# Shaping a minibinder against a Chryseolinea thioredoxin

An aspartate sits in a surface loop of the thiol reductase thioredoxin from Chryseolinea, offering a partner both its backbone and its negative charge. Beside it lies a helical surface with two adjacent leucines. Together they form the site for a 90-residue minibinder. Every structure and outcome here is a computed prediction of the interface, and none has been checked by experiment.

Target sequence: MGILQMTGSDIEIQFAEKVLLSKEPVLVEFYKNYSGLSFLAESLLQEFTDDFKDKVLFYKVNLDEYPFFERTYSILEIPTILLFKDGMVSGSVSGPFSKSLLVAAIFDKV

Starting binder: MASKKTRRLRALVLLLKQRFVAKVKRVKAKAGEQPEKVKKTGKAAKYIDKLIEKALGKKPKGNLSRKQAEKLSEKDLEKIYKALKKALKQ

Predicted complex (target, then binder):
């Protein structure tokens, strides 16, 4: 189990504690149900979870359940992957993206 | 050692800061500013720094990162939290 779905009634506190207060880099995939692009992006991310398990924490957040994240992080495309370091966004990739773009925009910045 | 209350307050301050950044960017985009200028973190960070300075009466030691938030007392975190809540109400 490489990418943990973040869910629950106190999602804002969970997110802040697990992502914003994390001392380790955190990758968050923002996705929606019934999105082929979201499915492909998650499948691509799974290729990296073993190699980066000790370097990056992996979470995913369902925007159908928690749409306020779209406004908080100005998410304009689905899916969006954000890299957080020291509580701040350090990398971003959205929409359809290649493996090379994912590496350059996210994993090279870990 | 930070209490559970202090840790939650710190987490909330970081979350509200991000909401304020997003609001600043949206307000400037609606005012017709160029998207590239609105996307730059530096402009939103300036408003965050001014908000913190006004709330605490002293200049911040850097961006309100996780590390900076960990150095703040609960009393200072409460002041920033209240300032962010007020700013988000408009």

At the start, the binder's first helix runs across target Ile13, Ala16, Leu20 and Leu21 toward Arg71, Thr72 and Tyr73. The beginning of its third helix and the preceding loop meet target Asp86 and Met88. Each mutant is made from the best design so far and compared with it.

## 1. A11F and R66N

Binder Ala11, in helix 1, rests against target Ala16 and Leu21. Binder Arg66, in helix 3, touches target Leu21 and Lys23, hydrogen-bonds to the Ser22 backbone, and holds Asp86 by a salt bridge and a backbone-to-backbone hydrogen bond. With both swaps, computed binding goes down sharply, and they are dropped. No reliable pose emerges. Phenylalanine may crowd a tight space, or asparagine may be too short.

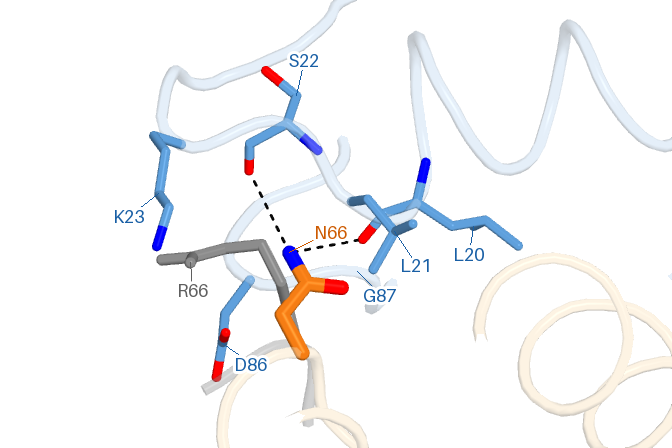
R66N is shown with target Leu21, Ser22, Lys23 and Asp86, the old side chain in gray, the new one in orange and the target residues in blue. The close-ups each come from a single predicted structure, whose polar contacts are dashed; some don't hold up in repeat predictions, and the text doesn't count them.

## 2. R7P

Binder Arg7, early in helix 1, leans on target Leu21. The mutant is inferior by the score and is set aside. Proline only grazes that leucine and, lacking a backbone NH, may also unsettle the helix.

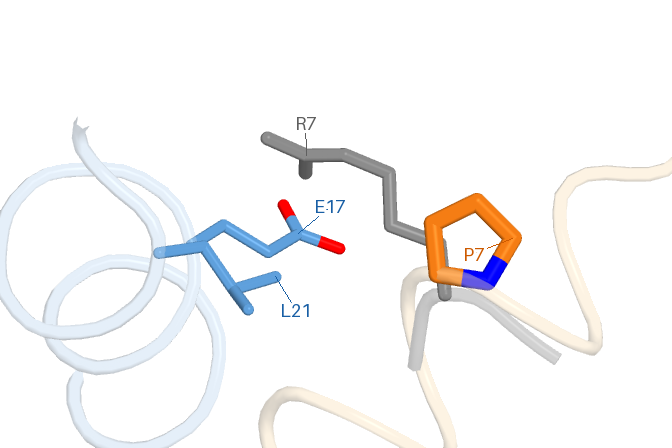
R7P is shown beside target Glu17 and Leu21.

## 3. R66Q

Glutamine removes the charge with which binder Arg66 pairs with target Asp86. Computed binding goes down, so arginine stays. Gln66 keeps the backbone bond to Asp86 and bonds to the target Leu21 backbone, but loses the salt bridge and its contacts with target Ser22 and Lys23. Binder Asn63 also leaves target Met88. A new salt bridge from binder Glu70 to target Lys23 apparently cannot compensate.

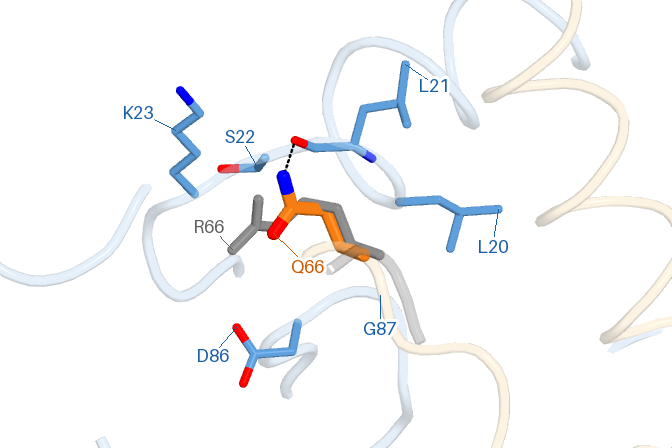
R66Q is shown with target Leu21, Ser22, Lys23 and Asp86.

## 4. R66K

Lysine preserves the positive charge that binder Arg66 presents to target Asp86. This mutant is far inferior by the score and is discarded. It has no dependable placement on the target, which suggests that charge alone cannot replace arginine's shape and hydrogen bonding.

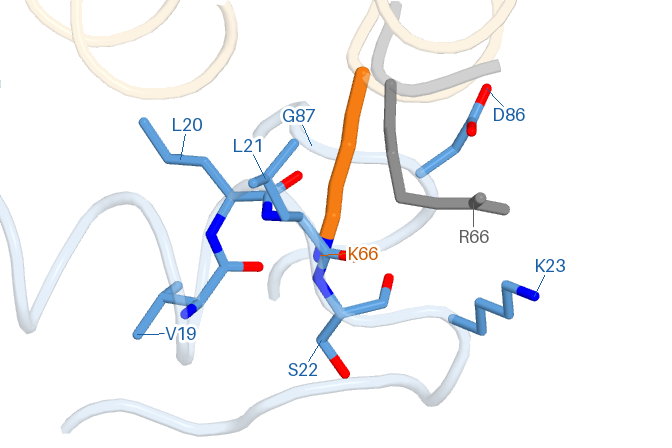
R66K, laid onto the earlier design's pose, is shown with target Leu21, Ser22, Lys23 and Asp86.

## 5. R10M

Binder Arg10, in helix 1, also lies against target Leu21. With methionine, computed binding is essentially unchanged, and the swap is not kept. Met10 just brushes the leucine, so close contact here seems to contribute little.

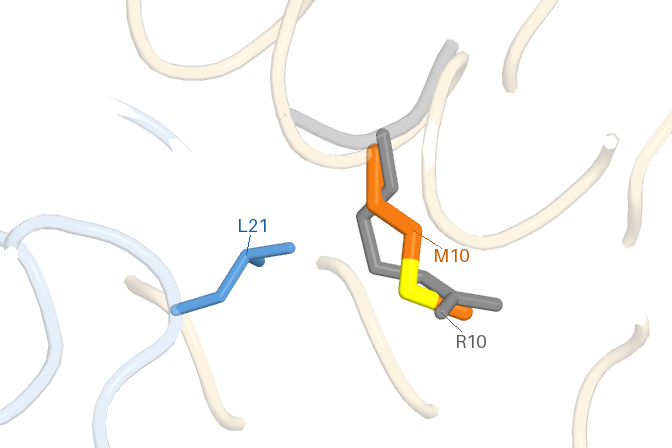
R10M is shown next to target Leu21.

## 6. K67S

Binder Lys67, in helix 3, rests on target Asp86 and hydrogen-bonds to it through the binder backbone. The mutant is superior by the score and becomes the best design so far. Ser67 retains the backbone bond and adds one from its hydroxyl. A short polar side chain probably holds the carboxylate with less loss of freedom than a long, flexible one.

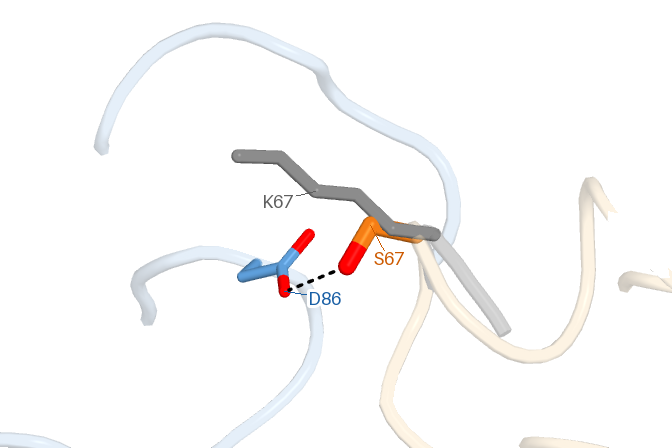
K67S is shown next to target Asp86.

## 7. K86E

This swap reverses the charge of the binder's Lys86, a helix 4 residue with no lasting target contact. Computed binding holds about level, and lysine stays. The glutamate makes no lasting contact either, which likely explains the indifference.

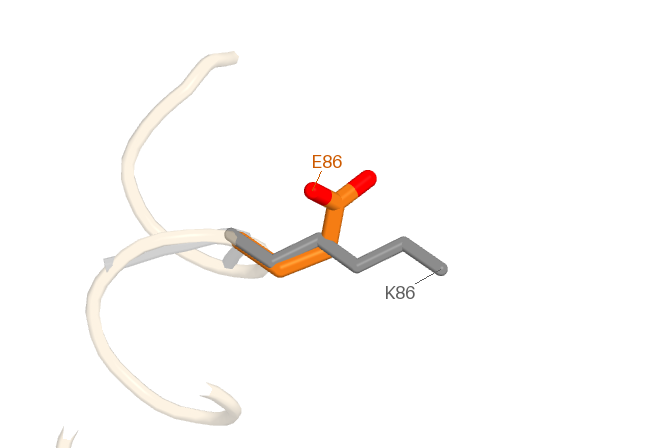
K86E is shown with no target residue near enough to draw.

## 8. L14S and R19E

In helix 1, binder Leu14 sits against target Leu20, while binder Arg19 now only skims target Glu12 and Thr72. Computed binding goes down steeply, and neither swap survives. The pose becomes uncertain. Serine could strip away hydrophobic packing and glutamate could repel target Glu12, but their effects cannot be separated.

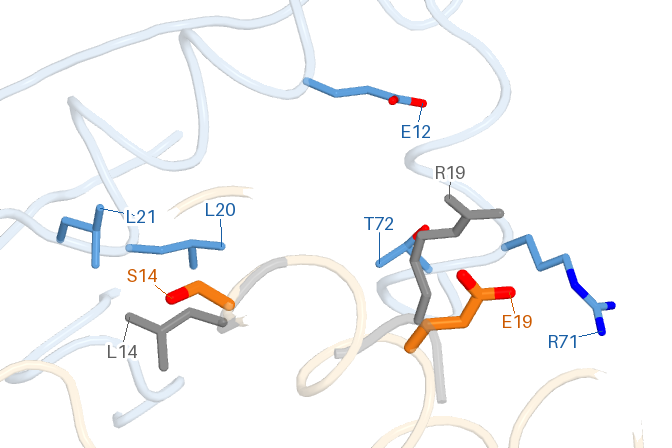
L14S and R19E are shown with target Glu12, Leu20, Leu21 and Thr72.

## 9. N63E and S67K

Binder Asn63, in the loop, touches target Met88, and binder Ser67 hydrogen-bonds to target Asp86. The mutant is comparable by the score and is not adopted. Glu63 still touches Met88, while Lys67 trades the hydrogen bonds for a salt bridge, and binder Ser65 loses its bond to Asp86. Gains and losses may cancel across the two swaps.

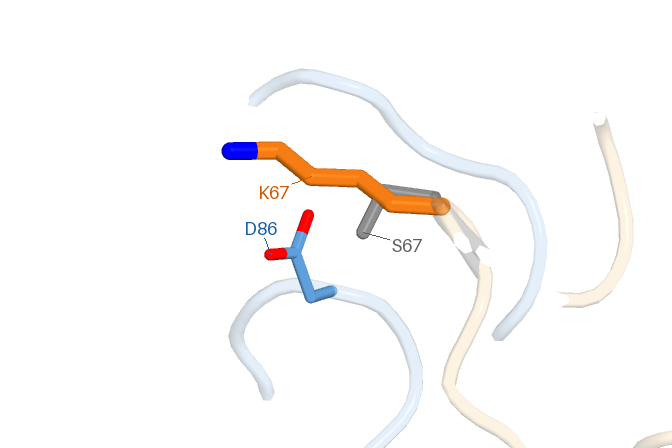
S67K is shown beside target Asp86.

## 10. R19M and K89A

Binder Arg19 makes only glancing contact with target Glu12 and Thr72, and binder Lys89, in helix 4, has no persistent target partner. Computed binding goes up, and both swaps are carried forward. Met19 settles against target Phe68, as does binder Leu15, while Ala89 stays out of the interface. Nonpolar packing on the aromatic ring is the likelier cause, though neither swap is tested alone.

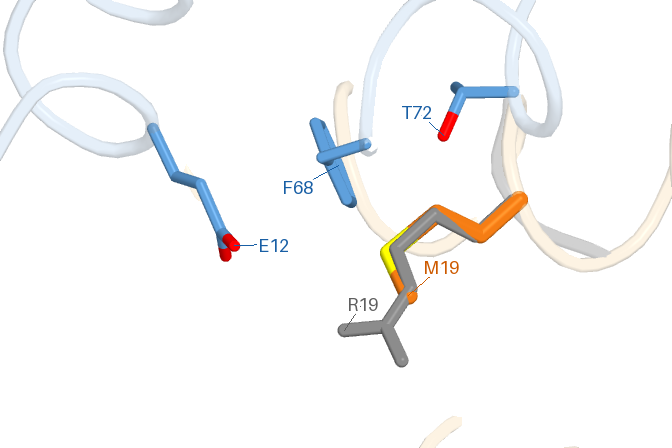
R19M is shown with target Glu12, Phe68 and Thr72.

## 11. R66L

Binder Arg66 still forms its salt bridge with target Asp86 and its bond to the target Ser22 backbone. The leucine mutant is superior by the score and becomes the best design so far.

Leu66 gives up both interactions, yet fits against target Leu21, Lys23 and Asp86 and keeps the backbone-to-backbone bond. Elsewhere, binder Leu15 gains target Ala16, binder Gln18 shifts from target Thr72 to touch Leu20 and hydrogen-bond with Tyr73, and binder Ser65 loses its bond to Asp86. Exposed salt bridges often contribute little because water competes for the charges, so compact hydrophobic packing may be worth more here.

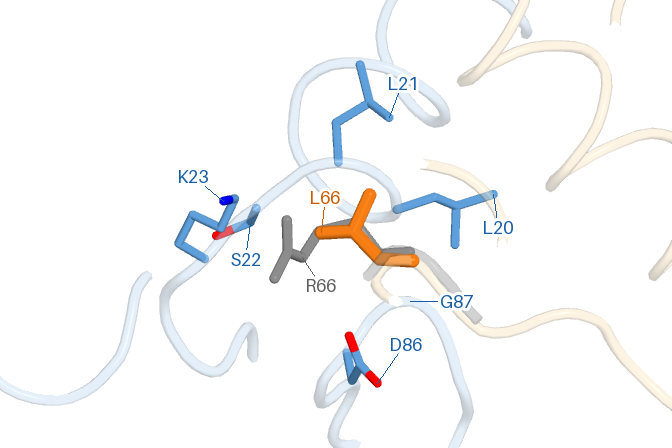
R66L is shown with target Leu21, Ser22, Lys23 and Asp86.

## 12. S67R

Binder Ser67 holds target Asp86 with both backbone and hydroxyl. With arginine, computed binding goes down, so serine remains. Arg67 keeps the backbone bond and forms a salt bridge, but binder Gln18 returns to target Thr72, losing its contact with Leu20 and its bonds to Tyr73 and the Gly87 backbone. That shift and the missing hydroxyl may outweigh the charge pair.

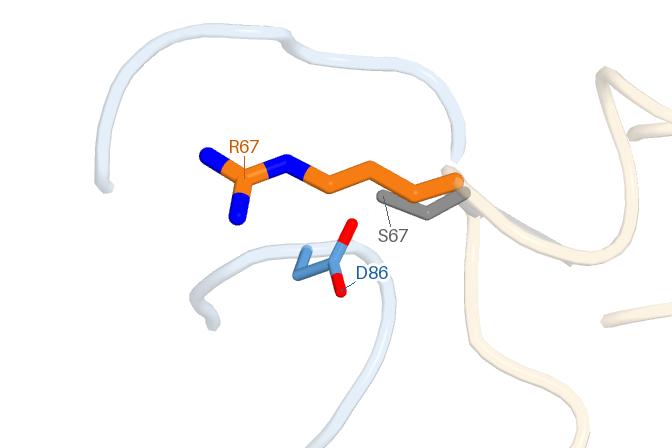
S67R is shown beside target Asp86.

## 13. Q18M

Binder Gln18, in helix 1, lies against target Leu20 and Tyr73 and hydrogen-bonds to Tyr73 and the Gly87 backbone. The mutant proves far inferior by the score and is dropped. Met18 touches target Leu20, Thr72 and Tyr73 but makes neither bond, and binder Arg26 loses its bond to the target Arg71 backbone. Filling this space without a polar group appears insufficient.

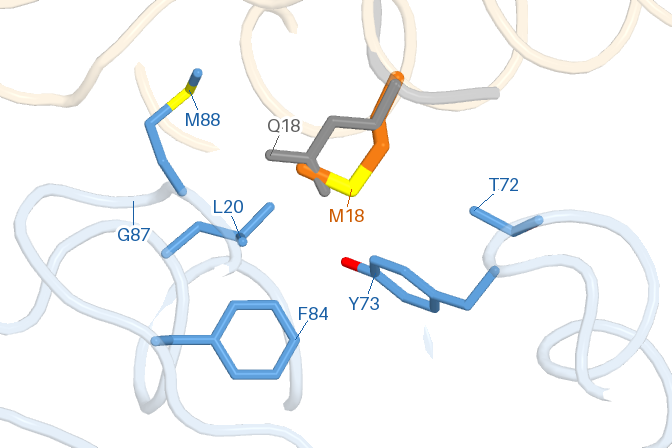
Q18M is shown with target Leu20, Thr72, Tyr73 and Gly87.

## 14. R8K and M19R

In helix 1, binder Arg8 touches target Ile13 and forms a salt bridge with Glu17, while binder Met19 covers target Phe68 and Thr72. Computed binding goes down, and the pair is rejected. Lys8 keeps Ile13 but loses the bridge; Arg19 pairs with target Glu12 but leaves Phe68. Either loss could be responsible.

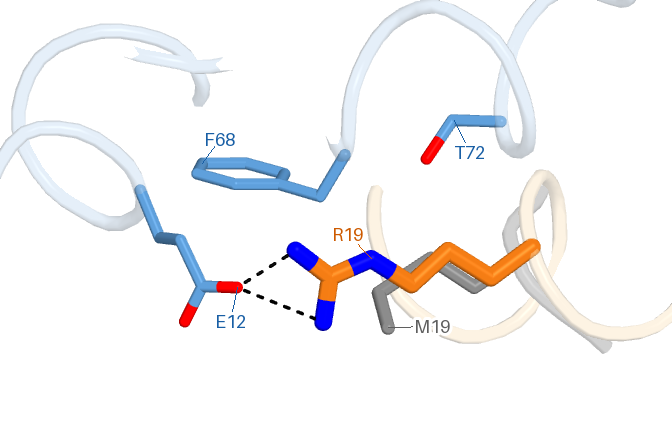
M19R is shown with target Glu12, Phe68 and Thr72.

## 15. R10D and R26P

Binder Arg10 touches target Leu21. Farther along helix 1, binder Arg26 rests on target Arg71 and bonds to its backbone, despite their like charges. By the score the mutant is far inferior, and it is not kept. The binder adopts a different pose in which neither new residue keeps a target contact. Proline may disrupt the helix, although aspartate could share the blame.

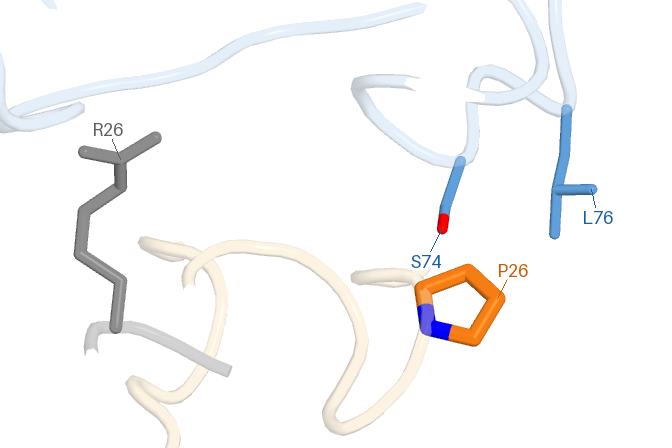
R26P is shown near target Ser74 and Leu76, with the old binder laid onto the new pose.

## 16. R8W and L14F

Aromatic rings replace binder Arg8, which meets target Ile13 and Glu17, and binder Leu14, which meets target Leu20. Computed binding goes down by a wide margin, and both swaps are abandoned. With no trustworthy pose to inspect, crowding and the loss of the salt bridge are only plausible explanations.

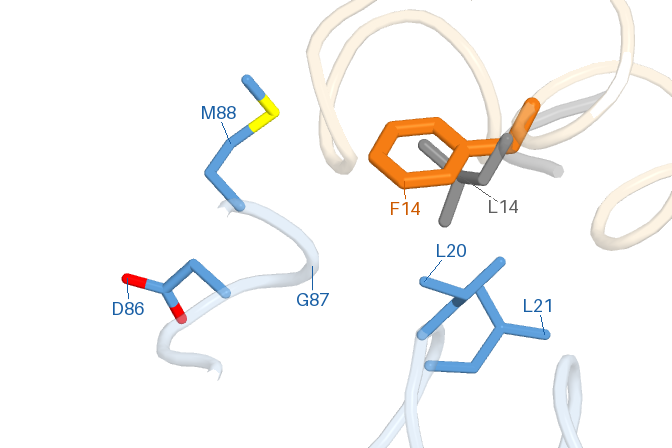
L14F is shown with target Leu20, Leu21, Asp86 and Met88.

## 17. L12V and E70W

Binder Leu12, in helix 1, lightly brushes target Ile13 and Ala16, and binder Glu70, in helix 3, forms a salt bridge with target Lys23. The result is far inferior by the score and is set aside. Val12 brushes the same residues, whereas Trp70 loses the bridge and scarcely reaches target Leu21. Binder Leu15 and Ser65 lose their packing on target Ala16 and Met88, respectively, and binder Ser67 loses its backbone bond to Asp86. The contacts point toward E70W without clearing L12V.

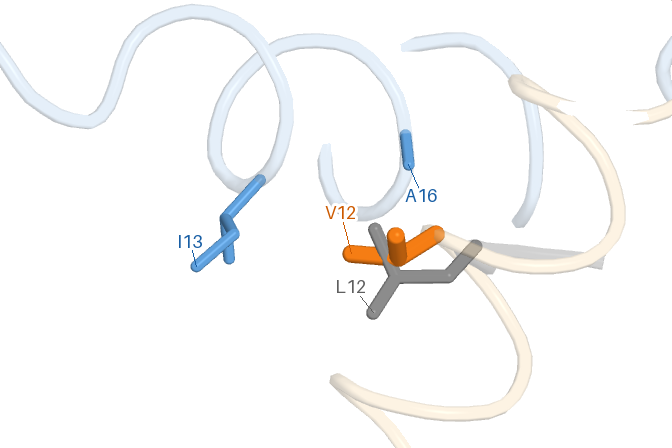
L12V is shown with target Ile13 and Ala16.

## 18. Q18Y

Tyrosine brings a larger polar side chain to where binder Gln18 links target Tyr73 and Gly87. Computed binding goes down, and glutamine stays. Tyr18 bonds to the backbones of target Gly87 and Val89 but no longer to Tyr73. Binder Arg7 and Arg10 lose their packing on target Leu21, as does binder Leu15 on target Ala16, suggesting that the ring nudges helix 1 out of place.

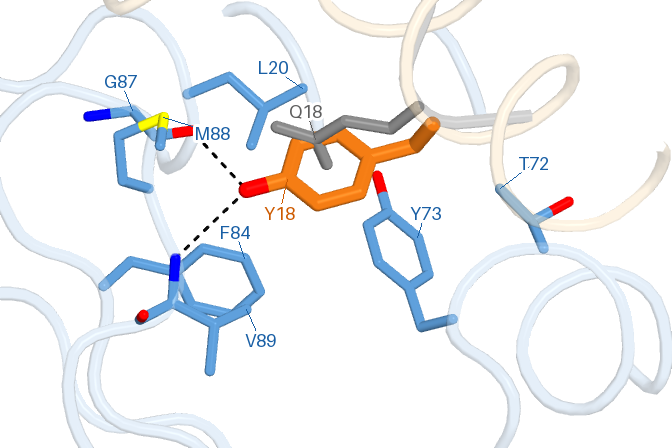
Q18Y is shown with target Leu20, Tyr73, Gly87 and Val89.

## 19. L66Y

Binder Leu66 nestles among target Leu21, Lys23 and Asp86. The tyrosine mutant is far inferior by the score, so leucine is retained. Tyr66 keeps the same partners and backbone bond, and binder Ser65 regains its bond to Asp86, but binder Glu70 loses its salt bridge with Lys23. The ring may be too bulky, though the contacts do not fully explain so large a drop.

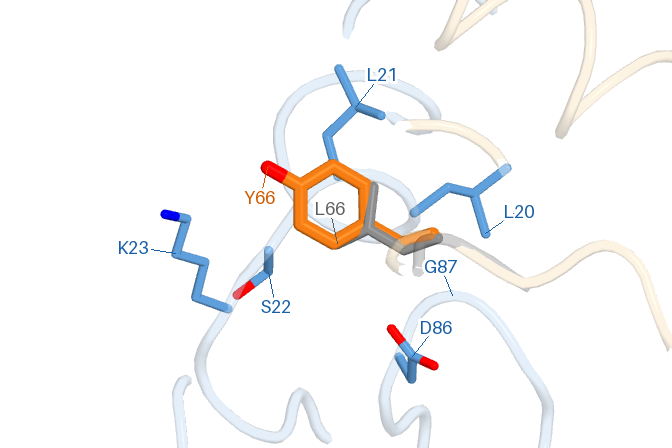
L66Y is shown with target Leu21, Ser22, Lys23 and Asp86.

## The final design

The overall best is mutant 11, which carries R19M, R66L, K67S and K89A. Its computed binding is far above that of the start, and its interface is predicted with confidence.

Final sequence: MASKKTRRLRALVLLLKQMFVAKVKRVKAKAGEQPEKVKKTGKAAKYIDKLIEKALGKKPKGNLSLSQAEKLSEKDLEKIYKALKKALAQ

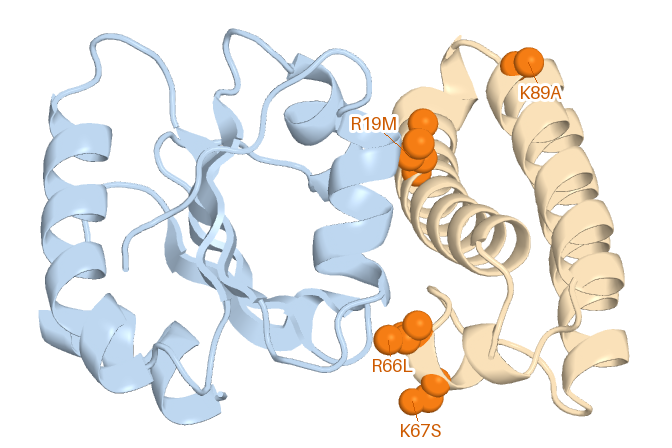
The whole final complex is shown with the target in pale blue, the binder in pale orange and the side chains changed from the start as orange spheres.

## What this target wants from a binder

Along helix 1, the predictions favor a nonpolar face: small Ala11 against target Ala16 and Leu21, Leu14 and Leu15 against target Leu20, and Met19 reaching target Phe68. Within that face they favor a slender polar residue, Gln18, bonding to target Tyr73 and Gly87. On either side, binder Arg8 pairs with target Glu17 and binder Arg26 bonds to the target Arg71 backbone. Of these positions, only 18 is tested alone.

In helix 3, the predictions favor a medium-sized aliphatic residue, leucine, at 66 and a small hydrogen-bond donor, serine, at 67, both engaging target Asp86 through their backbones. An acidic residue at 70, facing target Lys23, is probably worth preserving.

The predictions disfavor proline in helix 1, a nonpolar residue at 18, glutamine or lysine at 66, and aromatic swaps at the interface positions tried, several of which are judged only in pairs. At target Asp86, they favor close fit and hydrogen bonds, with no need for an opposing positive charge.